The target was an HTH marR-type domain-containing protein from Sphingomonadaceae, possibly a single domain of it. The binder was a nanobody, numbered here sequentially along its chain, as was the target.

Target sequence: MAAADALAPKLGRLQRMTEAAIRDAGDSGLTADEVAARLKMDRWSVQPRTSELRRKGIIRDSGQRRPNITGKAAIVWIAAPAEQPAS

Starting nanobody: QVQLVESGGGLVQAGGSLRLSCAASGRTSSIYIMGWFRQAPGKERESVAAISRDGGLIHYADSVKGRFTISRDNSKNTVYLQMNSLKPEDTAVYYCAAIVLESSPGSDWRTYWGQGTQVTVSS

The two are predicted to dock like this:
């Protein structure tokens, strides 16, 4: 837990990058490993960011699964629906 | 269907090197991940190294980091495992694996396995 405080500014930037990658993928979505591949970052840096973004309601579980790099089923994340402005 | 053809296993002295190759054939357009697993007697099969289709994500087990290198030739649907500084603990049957997406993403995939090749590292 002490290490989390020292990492906070980097984690904010990483969270924004993770969100952007998922939004860019559109309806196809990305697993955490696919985000890591796109960002050229290790998977352990990205995986917690998806949990954080889900808690914020920014991304959601698409209901689809793709294998992660170890062959196990992983959530395919997509951007959460935004409320549309009144038209 | 995907078929995997492995080569390069054998007996080697500790500290030596081997290069494993695995060529995929058949319906290879849907191959998503390729990699290597190993199984020593009395142990569960474990991931050794894997590489994604575009090469953008590579994984190594902690026990092989710095000694093994996975690479991929996308034009040949072939992956290689360069194994350096081999230790007796690396002795195992090594399996090539290919994960193939069967239909729409996130629902169906299948893992295809090679026959396995024995790697034996003598002290």
């Amino acid at each position: 837990m002490a290490a989390a405080d020292a990492l906070a500014p980097k984690l904010g930037r990483l969270q924004r990058m993770t969100e952007a990658a998922i939004r860019d993928a559109g309806d196809s979505g990305l697993t955490a490993d696919e985000v890591a591949a796109r960002l050229k970052m290790d998977r352990w840096s990205v995986q917690p960011r998806t949990s954080e973004l889900r808690r914020k309601g920014i991304i959601r579980d698409s209901g689809q699964r793709r294998p992660n790099i170890t062959g196990k089923a992983a959530i395919v994340w997509i951007a959460a629906p935004a409320e549309q402005p009144a038209s | 269907q995907v078929q995997l053809v492995e080569s390069g296993g054998g007996l080697v002295q500790a500290g030596g090197s081997l290069r494993l190759s695995c060529a995929a054939s058949g319906r290879t357009s849907s191959i998503y991940i390729m990699g290597w697993f190993r199984q020593a007697p009395g142990k569960e099969r474990e991931s050794v190294a894997a590489i994604s289709r575009d090469g953008g994500l590579i994984h190594y087990a902690d026990s092989v980091k710095g000694r093994f290198t996975i690479s991929r030739d996308n034009s040949k649907n072939t992956v290689y495992l360069q194994m350096n500084s081999l230790k007796p603990e690396d002795t195992a049957v090594y399996y090539c694996a290919a994960i193939v997406l069967e239909s729409s993403p996130g629902s169906d995939w299948r893992t295809y396995w090679g026959q396995g090749t024995q790697v034996t590292v003598s002290s």

The site joined a helical patch, including Asp33, Glu34, Ala37 and Arg43, to a strand-and-loop segment running from Arg65 to Ala73. At the start, the binder's Tyr32, Ile99, Leu101 and Trp109 gathered around the target's Pro67, while its Ile33, Ala50, Leu57 and His59 met the target's Ile69. All structures were computed, and every effect came from comparing modelled interfaces rather than from measurement. Each candidate was judged against the reference, the best design up to that point.

Once p.Ile99Tyr was in the sequence, predicted affinity was lower. Ile99, in CDR3, had rested against the target's Pro67, whereas the tyrosine candidate could not be placed reliably on the target. A long, rigid phenol may have been a poor fit for space that suited a compact aliphatic group.

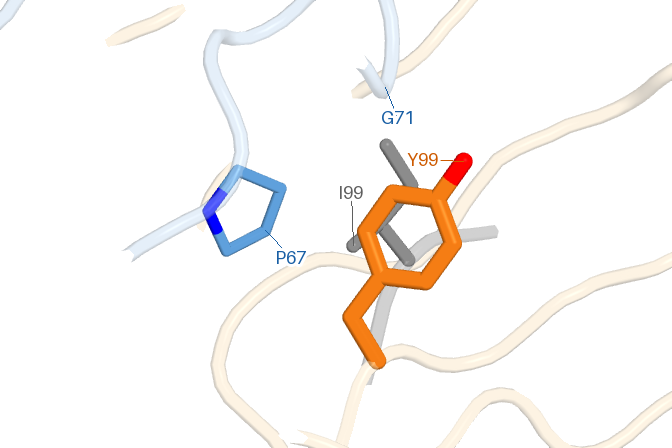
The p.Ile99Tyr mutation beside the target's Pro67 and Gly71, with the old side chain gray, the new one orange and target residues blue. Here and below, any dashes link polar atoms that lie close in one sampled model; the description keeps to bonds found in a majority of the models.

In terms of predicted binding, p.Leu57Phe was a large step backward. This CDR2 leucine had bridged the target's helical Asp33 and Ala37 and its loop residue Ile69. With phenylalanine, no dependable binding arrangement emerged, suggesting that shape mattered here as well as hydrophobicity.

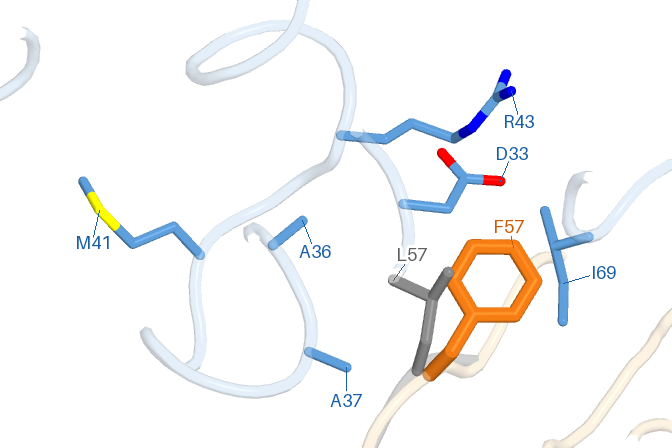
The p.Leu57Phe mutation, overlaid on the earlier pose, near the target's Asp33, Ala37, Arg43 and Ile69.

For p.Ile33Phe with p.Ile99Phe, the computed verdict was weaker binding. Ile33, in CDR1, had lain against the target's Ile69, and Ile99 against Pro67. The pair of rings left the pose uncertain, perhaps through crowding, though neither could be blamed individually.

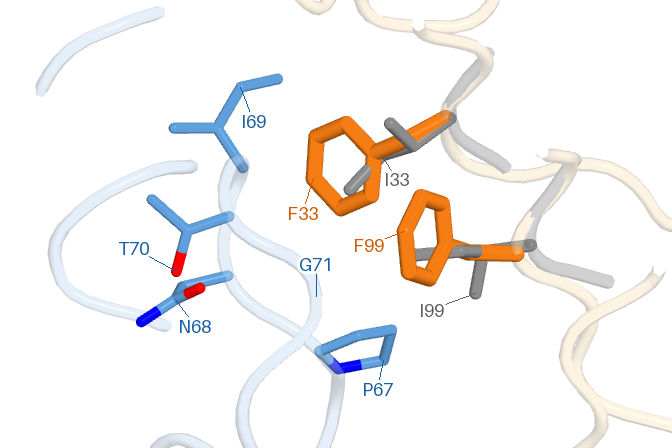
The p.Ile33Phe and p.Ile99Phe mutations, overlaid on the earlier pose, along the target's Pro67 to Gly71.

With p.Ile33Ser and p.Ser52Met, the nanobody was predicted to bind more tightly. Position 33 gave up its contact with Ile69, but in CDR2, where Ser52 had only grazed that residue, methionine lay against it and reached the target's Asp33, Glu34 and Ala37. The flexible chain plausibly filled space between helix and loop, although the mutations were not tested apart. This candidate became the reference.

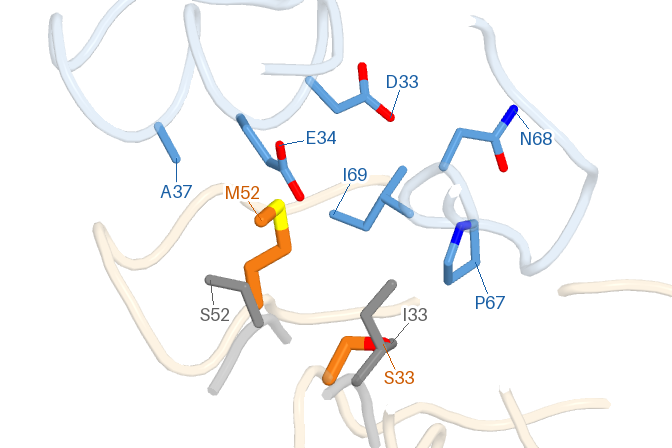
The p.Ile33Ser and p.Ser52Met mutations with the target's Asp33, Glu34, Ala37 and Ile69.

Under p.Trp109Leu, predicted affinity diminished sharply. The CDR3 tryptophan had spread across the target's Arg65, Arg66, Pro67 and Ala73, and without it the complex could not be modelled with confidence. An indole offers a broad face to proline rings and arginine chains, which leucine probably could not replace.

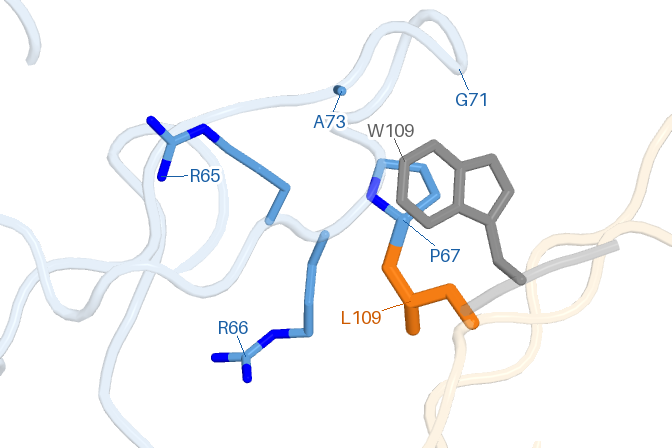
The p.Trp109Leu mutation beside the target's Arg65, Arg66, Pro67 and Ala73.

Once p.Met52Ser and p.Leu57Ile were introduced, expected affinity fell steeply, and no reliable pose remained. Both original residues had linked the target's helical patch to Ile69, with Leu57 by now also touching Ala36 and Arg43. Shortening one and moving the branch point of the other may have undermined that bridge, in unknown shares.

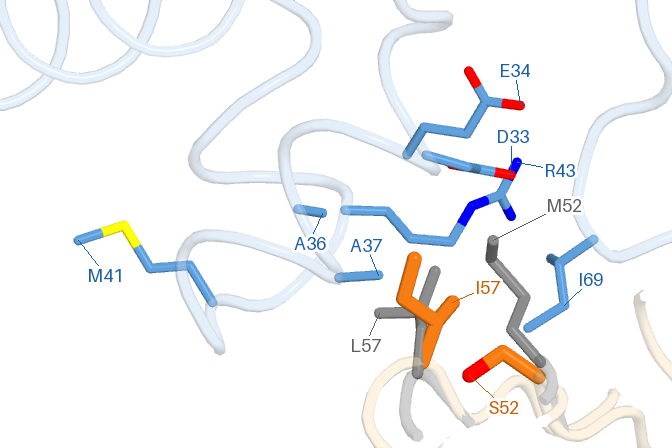
The p.Met52Ser and p.Leu57Ile mutations, overlaid on the earlier pose, near the target's Asp33, Ala37, Arg43 and Ile69.

For modelled binding, p.Asp54Ser was neither a gain nor a loss. Aspartate and serine alike only brushed the target's Ala37, so the charge at this CDR2 position seemed to matter little. The reference kept its aspartate.

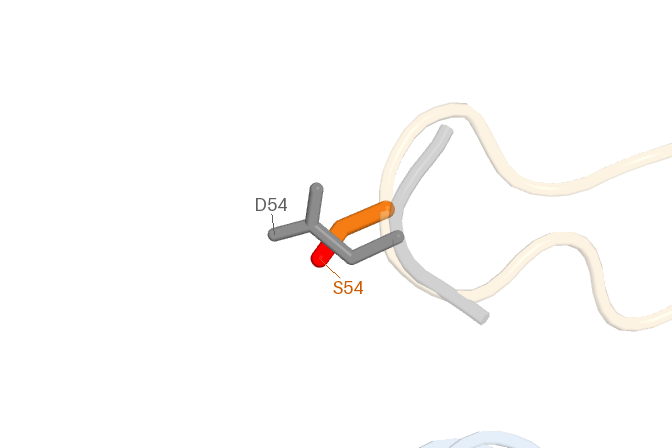
The p.Asp54Ser mutation, with no target residue near enough to be drawn.

The prediction for p.Leu57Met with p.Leu101Phe was much weaker binding. Leu57 had spanned helix and loop, while Leu101, in CDR3, had rested on the target's Arg66 and Pro67. With both parts of the interface altered, the candidate found no convincing pose, and the cause could not be narrowed to either.

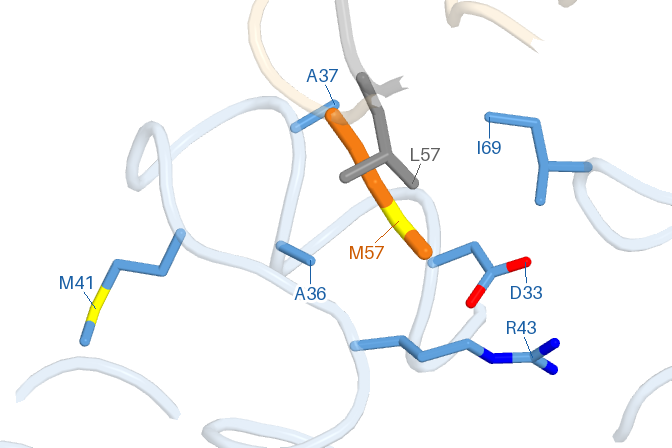
The p.Leu57Met mutation among the target's Asp33, Ala36, Ala37, Arg43 and Ile69.

With p.Pro105Ser, the binder appeared in the model to hold the target more tightly. The CDR3 proline had made no lasting contact, and serine merely skimmed the target's Arg66. The gains lay elsewhere: the binder's Ser33 now touched Ile69 and hydrogen-bonded to its backbone, and His59 hydrogen-bonded to the target's Arg43, although Met52 left Ala37. Removing proline's backbone constraint may have let the nanobody settle differently. This candidate became the reference.

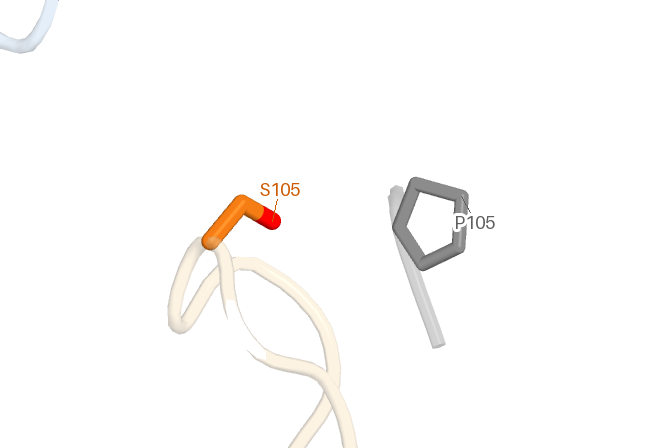
The p.Pro105Ser mutation, with the old binder overlaid on the new pose and no target residue near enough to be drawn.

After p.Ile51Phe, computed affinity was diminished. Either side chain at this CDR2 position hardly reached the target's Ile69, yet Ser33 lost both its packing and its hydrogen bond there, and Tyr32 lost a bond to the backbone of Pro67. The larger ring probably acted indirectly, by disturbing the neighbouring CDR1.

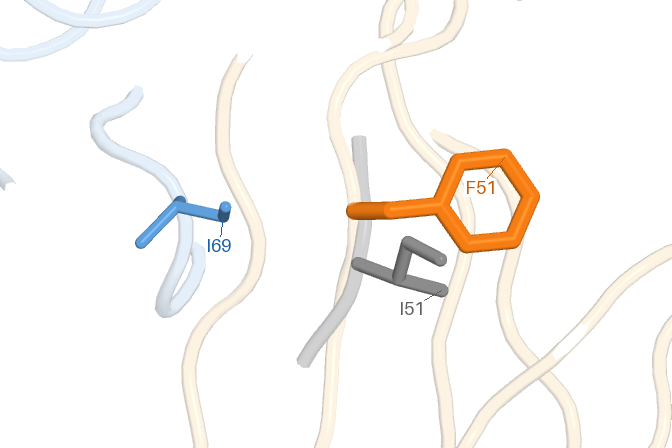
The p.Ile51Phe mutation near the target's Ile69.

Once p.Leu57Phe was placed in the current reference, predicted affinity was lower. This time the ring could be positioned, keeping leucine's contacts with Asp33, Ala37, Asp42, Arg43 and Ile69 and adding Ala36. However, the bond from His59 to Arg43 disappeared, so the wider coverage apparently came at the expense of a polar interaction next door.

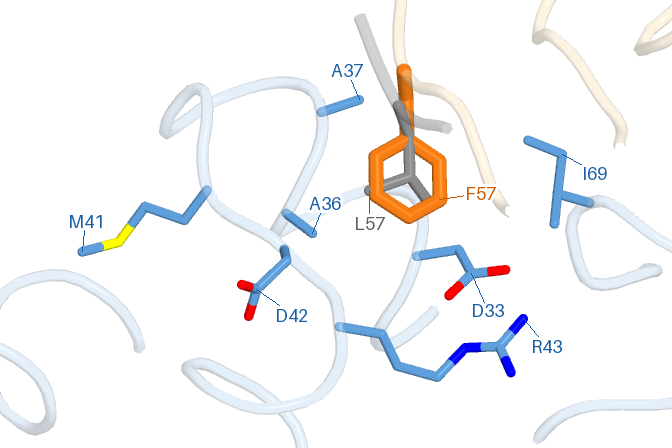
The p.Leu57Phe mutation among the target's Asp33, Ala36, Ala37, Asp42, Arg43 and Ile69.

In terms of expected binding, p.Gly56Phe was about level with the reference. The CDR2 glycine had sat at the fringe of the target's Ala36 and Ala37, and phenylalanine leaned on Lys40 instead. Contact with a flexible lysine at the rim evidently added little, and the mutation was not kept.

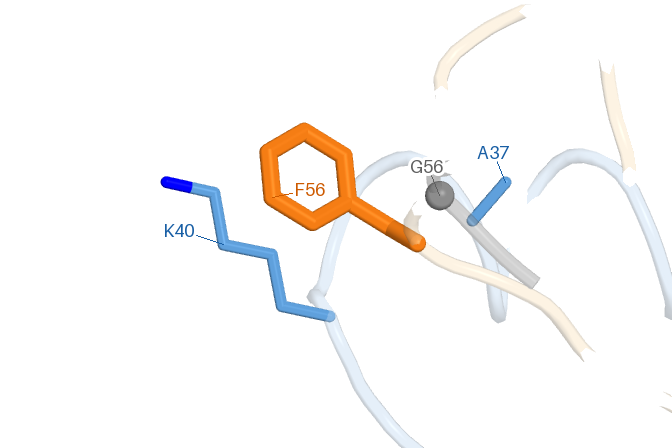
The p.Gly56Phe mutation beside the target's Ala37 and Lys40.

For p.Ile99Tyr on this newer background, the computed verdict was far weaker binding. Tyrosine preserved isoleucine's contacts with the target's Pro67, Thr70 and Gly71, and added a hydrogen bond to the Thr70 backbone. Yet Ser33 came away from Ile69, and His59 lost its bond to Arg43. Accommodating the ring seemed to cost more than the new bond returned.

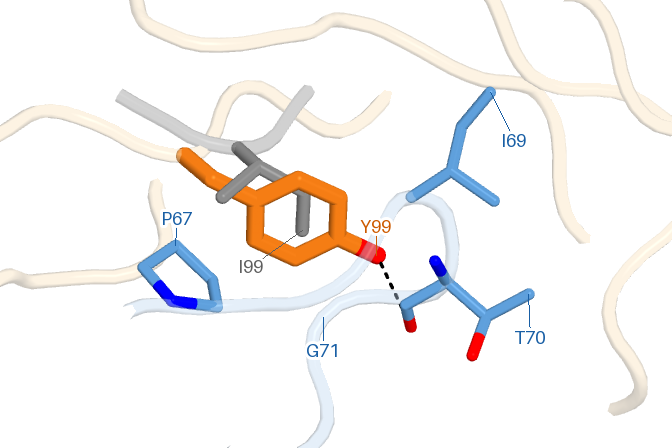
The p.Ile99Tyr mutation beside the target's Pro67, Ile69, Thr70 and Gly71.

With p.Ser33Gly and p.Gly56Tyr, the nanobody was predicted to bind less tightly. Tyrosine reached the target's Lys40, but glycine retained neither the packing nor the hydrogen bond that Ser33 had made with Ile69. Met52 also left Ile69, and the His59 bond to Arg43 was lost. Since a ring at position 56 had been tolerated, removing the serine was the likelier cause, though it was not isolated.

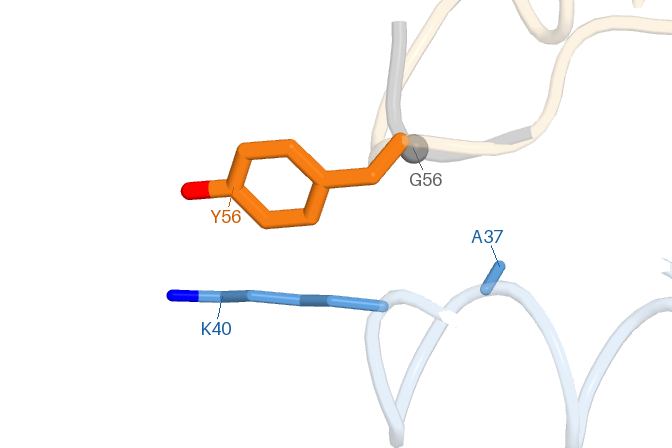
The p.Gly56Tyr mutation beside the target's Ala37 and Lys40.

Following p.Leu57Ala with p.Ile58Val, modelled affinity was reduced. Alanine touched only the target's Ala36 and Ala37, giving up leucine's reach to Asp33, Asp42, Arg43 and Ile69, and His59 again lost its hydrogen bond. Position 58 stayed marginal to the interface, so the shortened residue 57 offered the more plausible explanation.

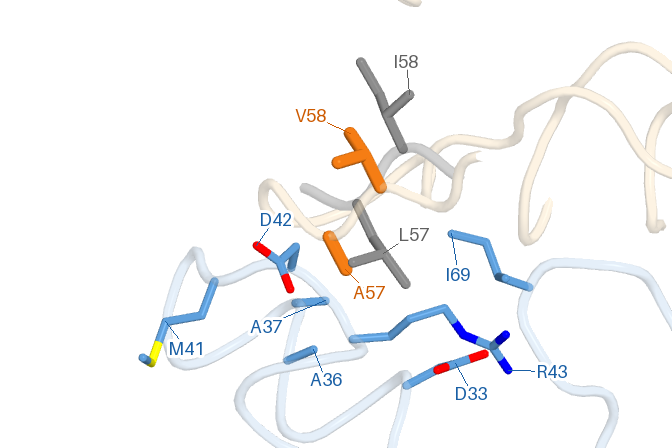
The p.Leu57Ala and p.Ile58Val mutations near the target's Ala36, Ala37, Asp42, Arg43 and Ile69.

Once p.Tyr32Phe was in the sequence, predicted affinity was higher. The CDR1 tyrosine had hydrogen-bonded to the target's Glu34 and to the backbone of Pro67, while packing against both. Phenylalanine kept only the packing on Pro67, and Met52 regained Ala37. The contacts did not fully explain the gain, but polar groups must shed water to pair, and these bonds may not have repaid that cost. This candidate became the reference.

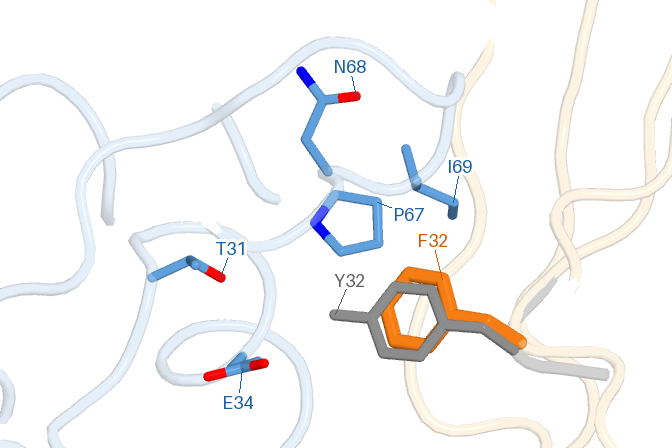
The p.Tyr32Phe mutation near the target's Glu34, Pro67 and Asn68.

For predicted binding, p.Leu57Met with p.Ile99His was a major step backward. Methionine touched the same target residues as leucine, whereas histidine bonded to the Thr70 backbone but lost Pro67. His59 no longer bonded to Arg43, and Trp109 slipped off Arg65. The result resembled those of other rings at position 99, although methionine may have contributed.

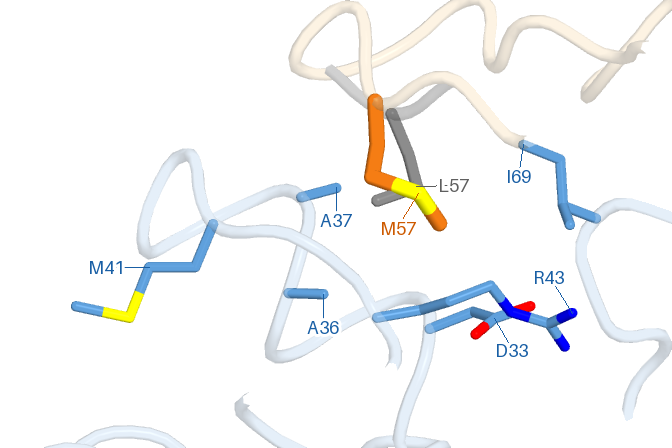
The p.Leu57Met mutation among the target's Asp33, Ala36, Ala37, Arg43 and Ile69.

For p.Ala50Met with p.Asp54Ser, the computed verdict was tighter binding. In CDR2, Ala50 had touched only the target's Ile69, and methionine extended to Thr70 as well. Phe32 gained Asn68, Met52 lost Asp33, and Ser54 only skirted Ala37. Because p.Asp54Ser alone had been neutral in an earlier reference, fuller packing by methionine was the likelier source of the gain. Both mutations were kept.

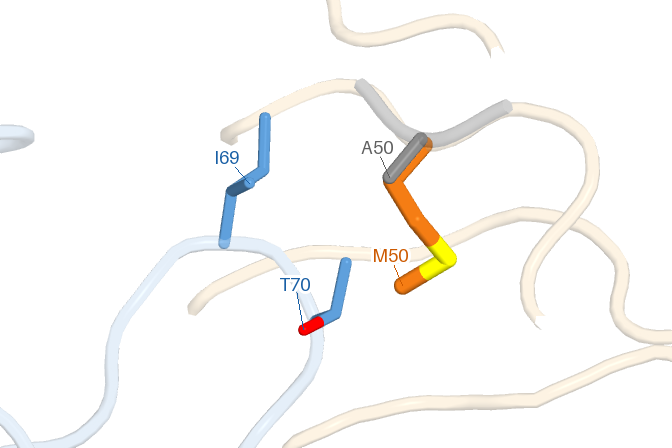
The p.Ala50Met mutation beside the target's Ile69 and Thr70.

That candidate was the best overall, carrying p.Tyr32Phe, p.Ile33Ser, p.Ala50Met, p.Ser52Met, p.Asp54Ser and p.Pro105Ser. Its interface was modelled with confidence, and it was predicted to bind far better than the starting nanobody.

Final nanobody: QVQLVESGGGLVQAGGSLRLSCAASGRTSSIFSMGWFRQAPGKERESVAMIMRSGGLIHYADSVKGRFTISRDNSKNTVYLQMNSLKPEDTAVYYCAAIVLESSSGSDWRTYWGQGTQVTVSS

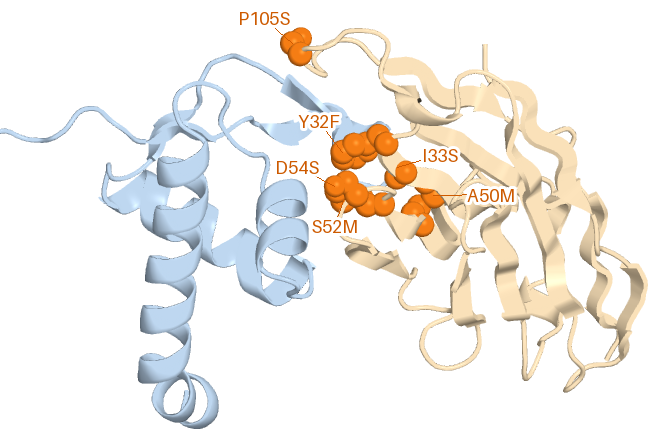
The whole final complex, with the target pale blue, the binder pale orange and side chains that differ from the start shown as orange spheres.

The predictions favored a binder that enclosed the target's Pro67 and Ile69 with closely fitted, mostly nonpolar side chains. Around Pro67, this meant phenylalanine at binder position 32, compact isoleucine at 99, leucine at 101 and a broad tryptophan at 109, which also bonded to the Gly71 backbone. Around Ile69, it meant flexible methionines at 50 and 52, and leucine at 57 bridging to the helical patch. The favored polar partners were a small serine at 33 for the Ile69 backbone and histidine at 59 for Arg43, both of which formed their bonds once serine replaced proline at 105.

The predictions disfavored rings at 51, 57 and 99 and a smaller residue at 109, and no candidate that replaced Leu57 improved on its reference. Mutations at the rim positions 54 and 56 offered little on their own. Above all, the models argued against adding a contact or hydrogen bond at the price of the existing hold on Ile69 and Arg43.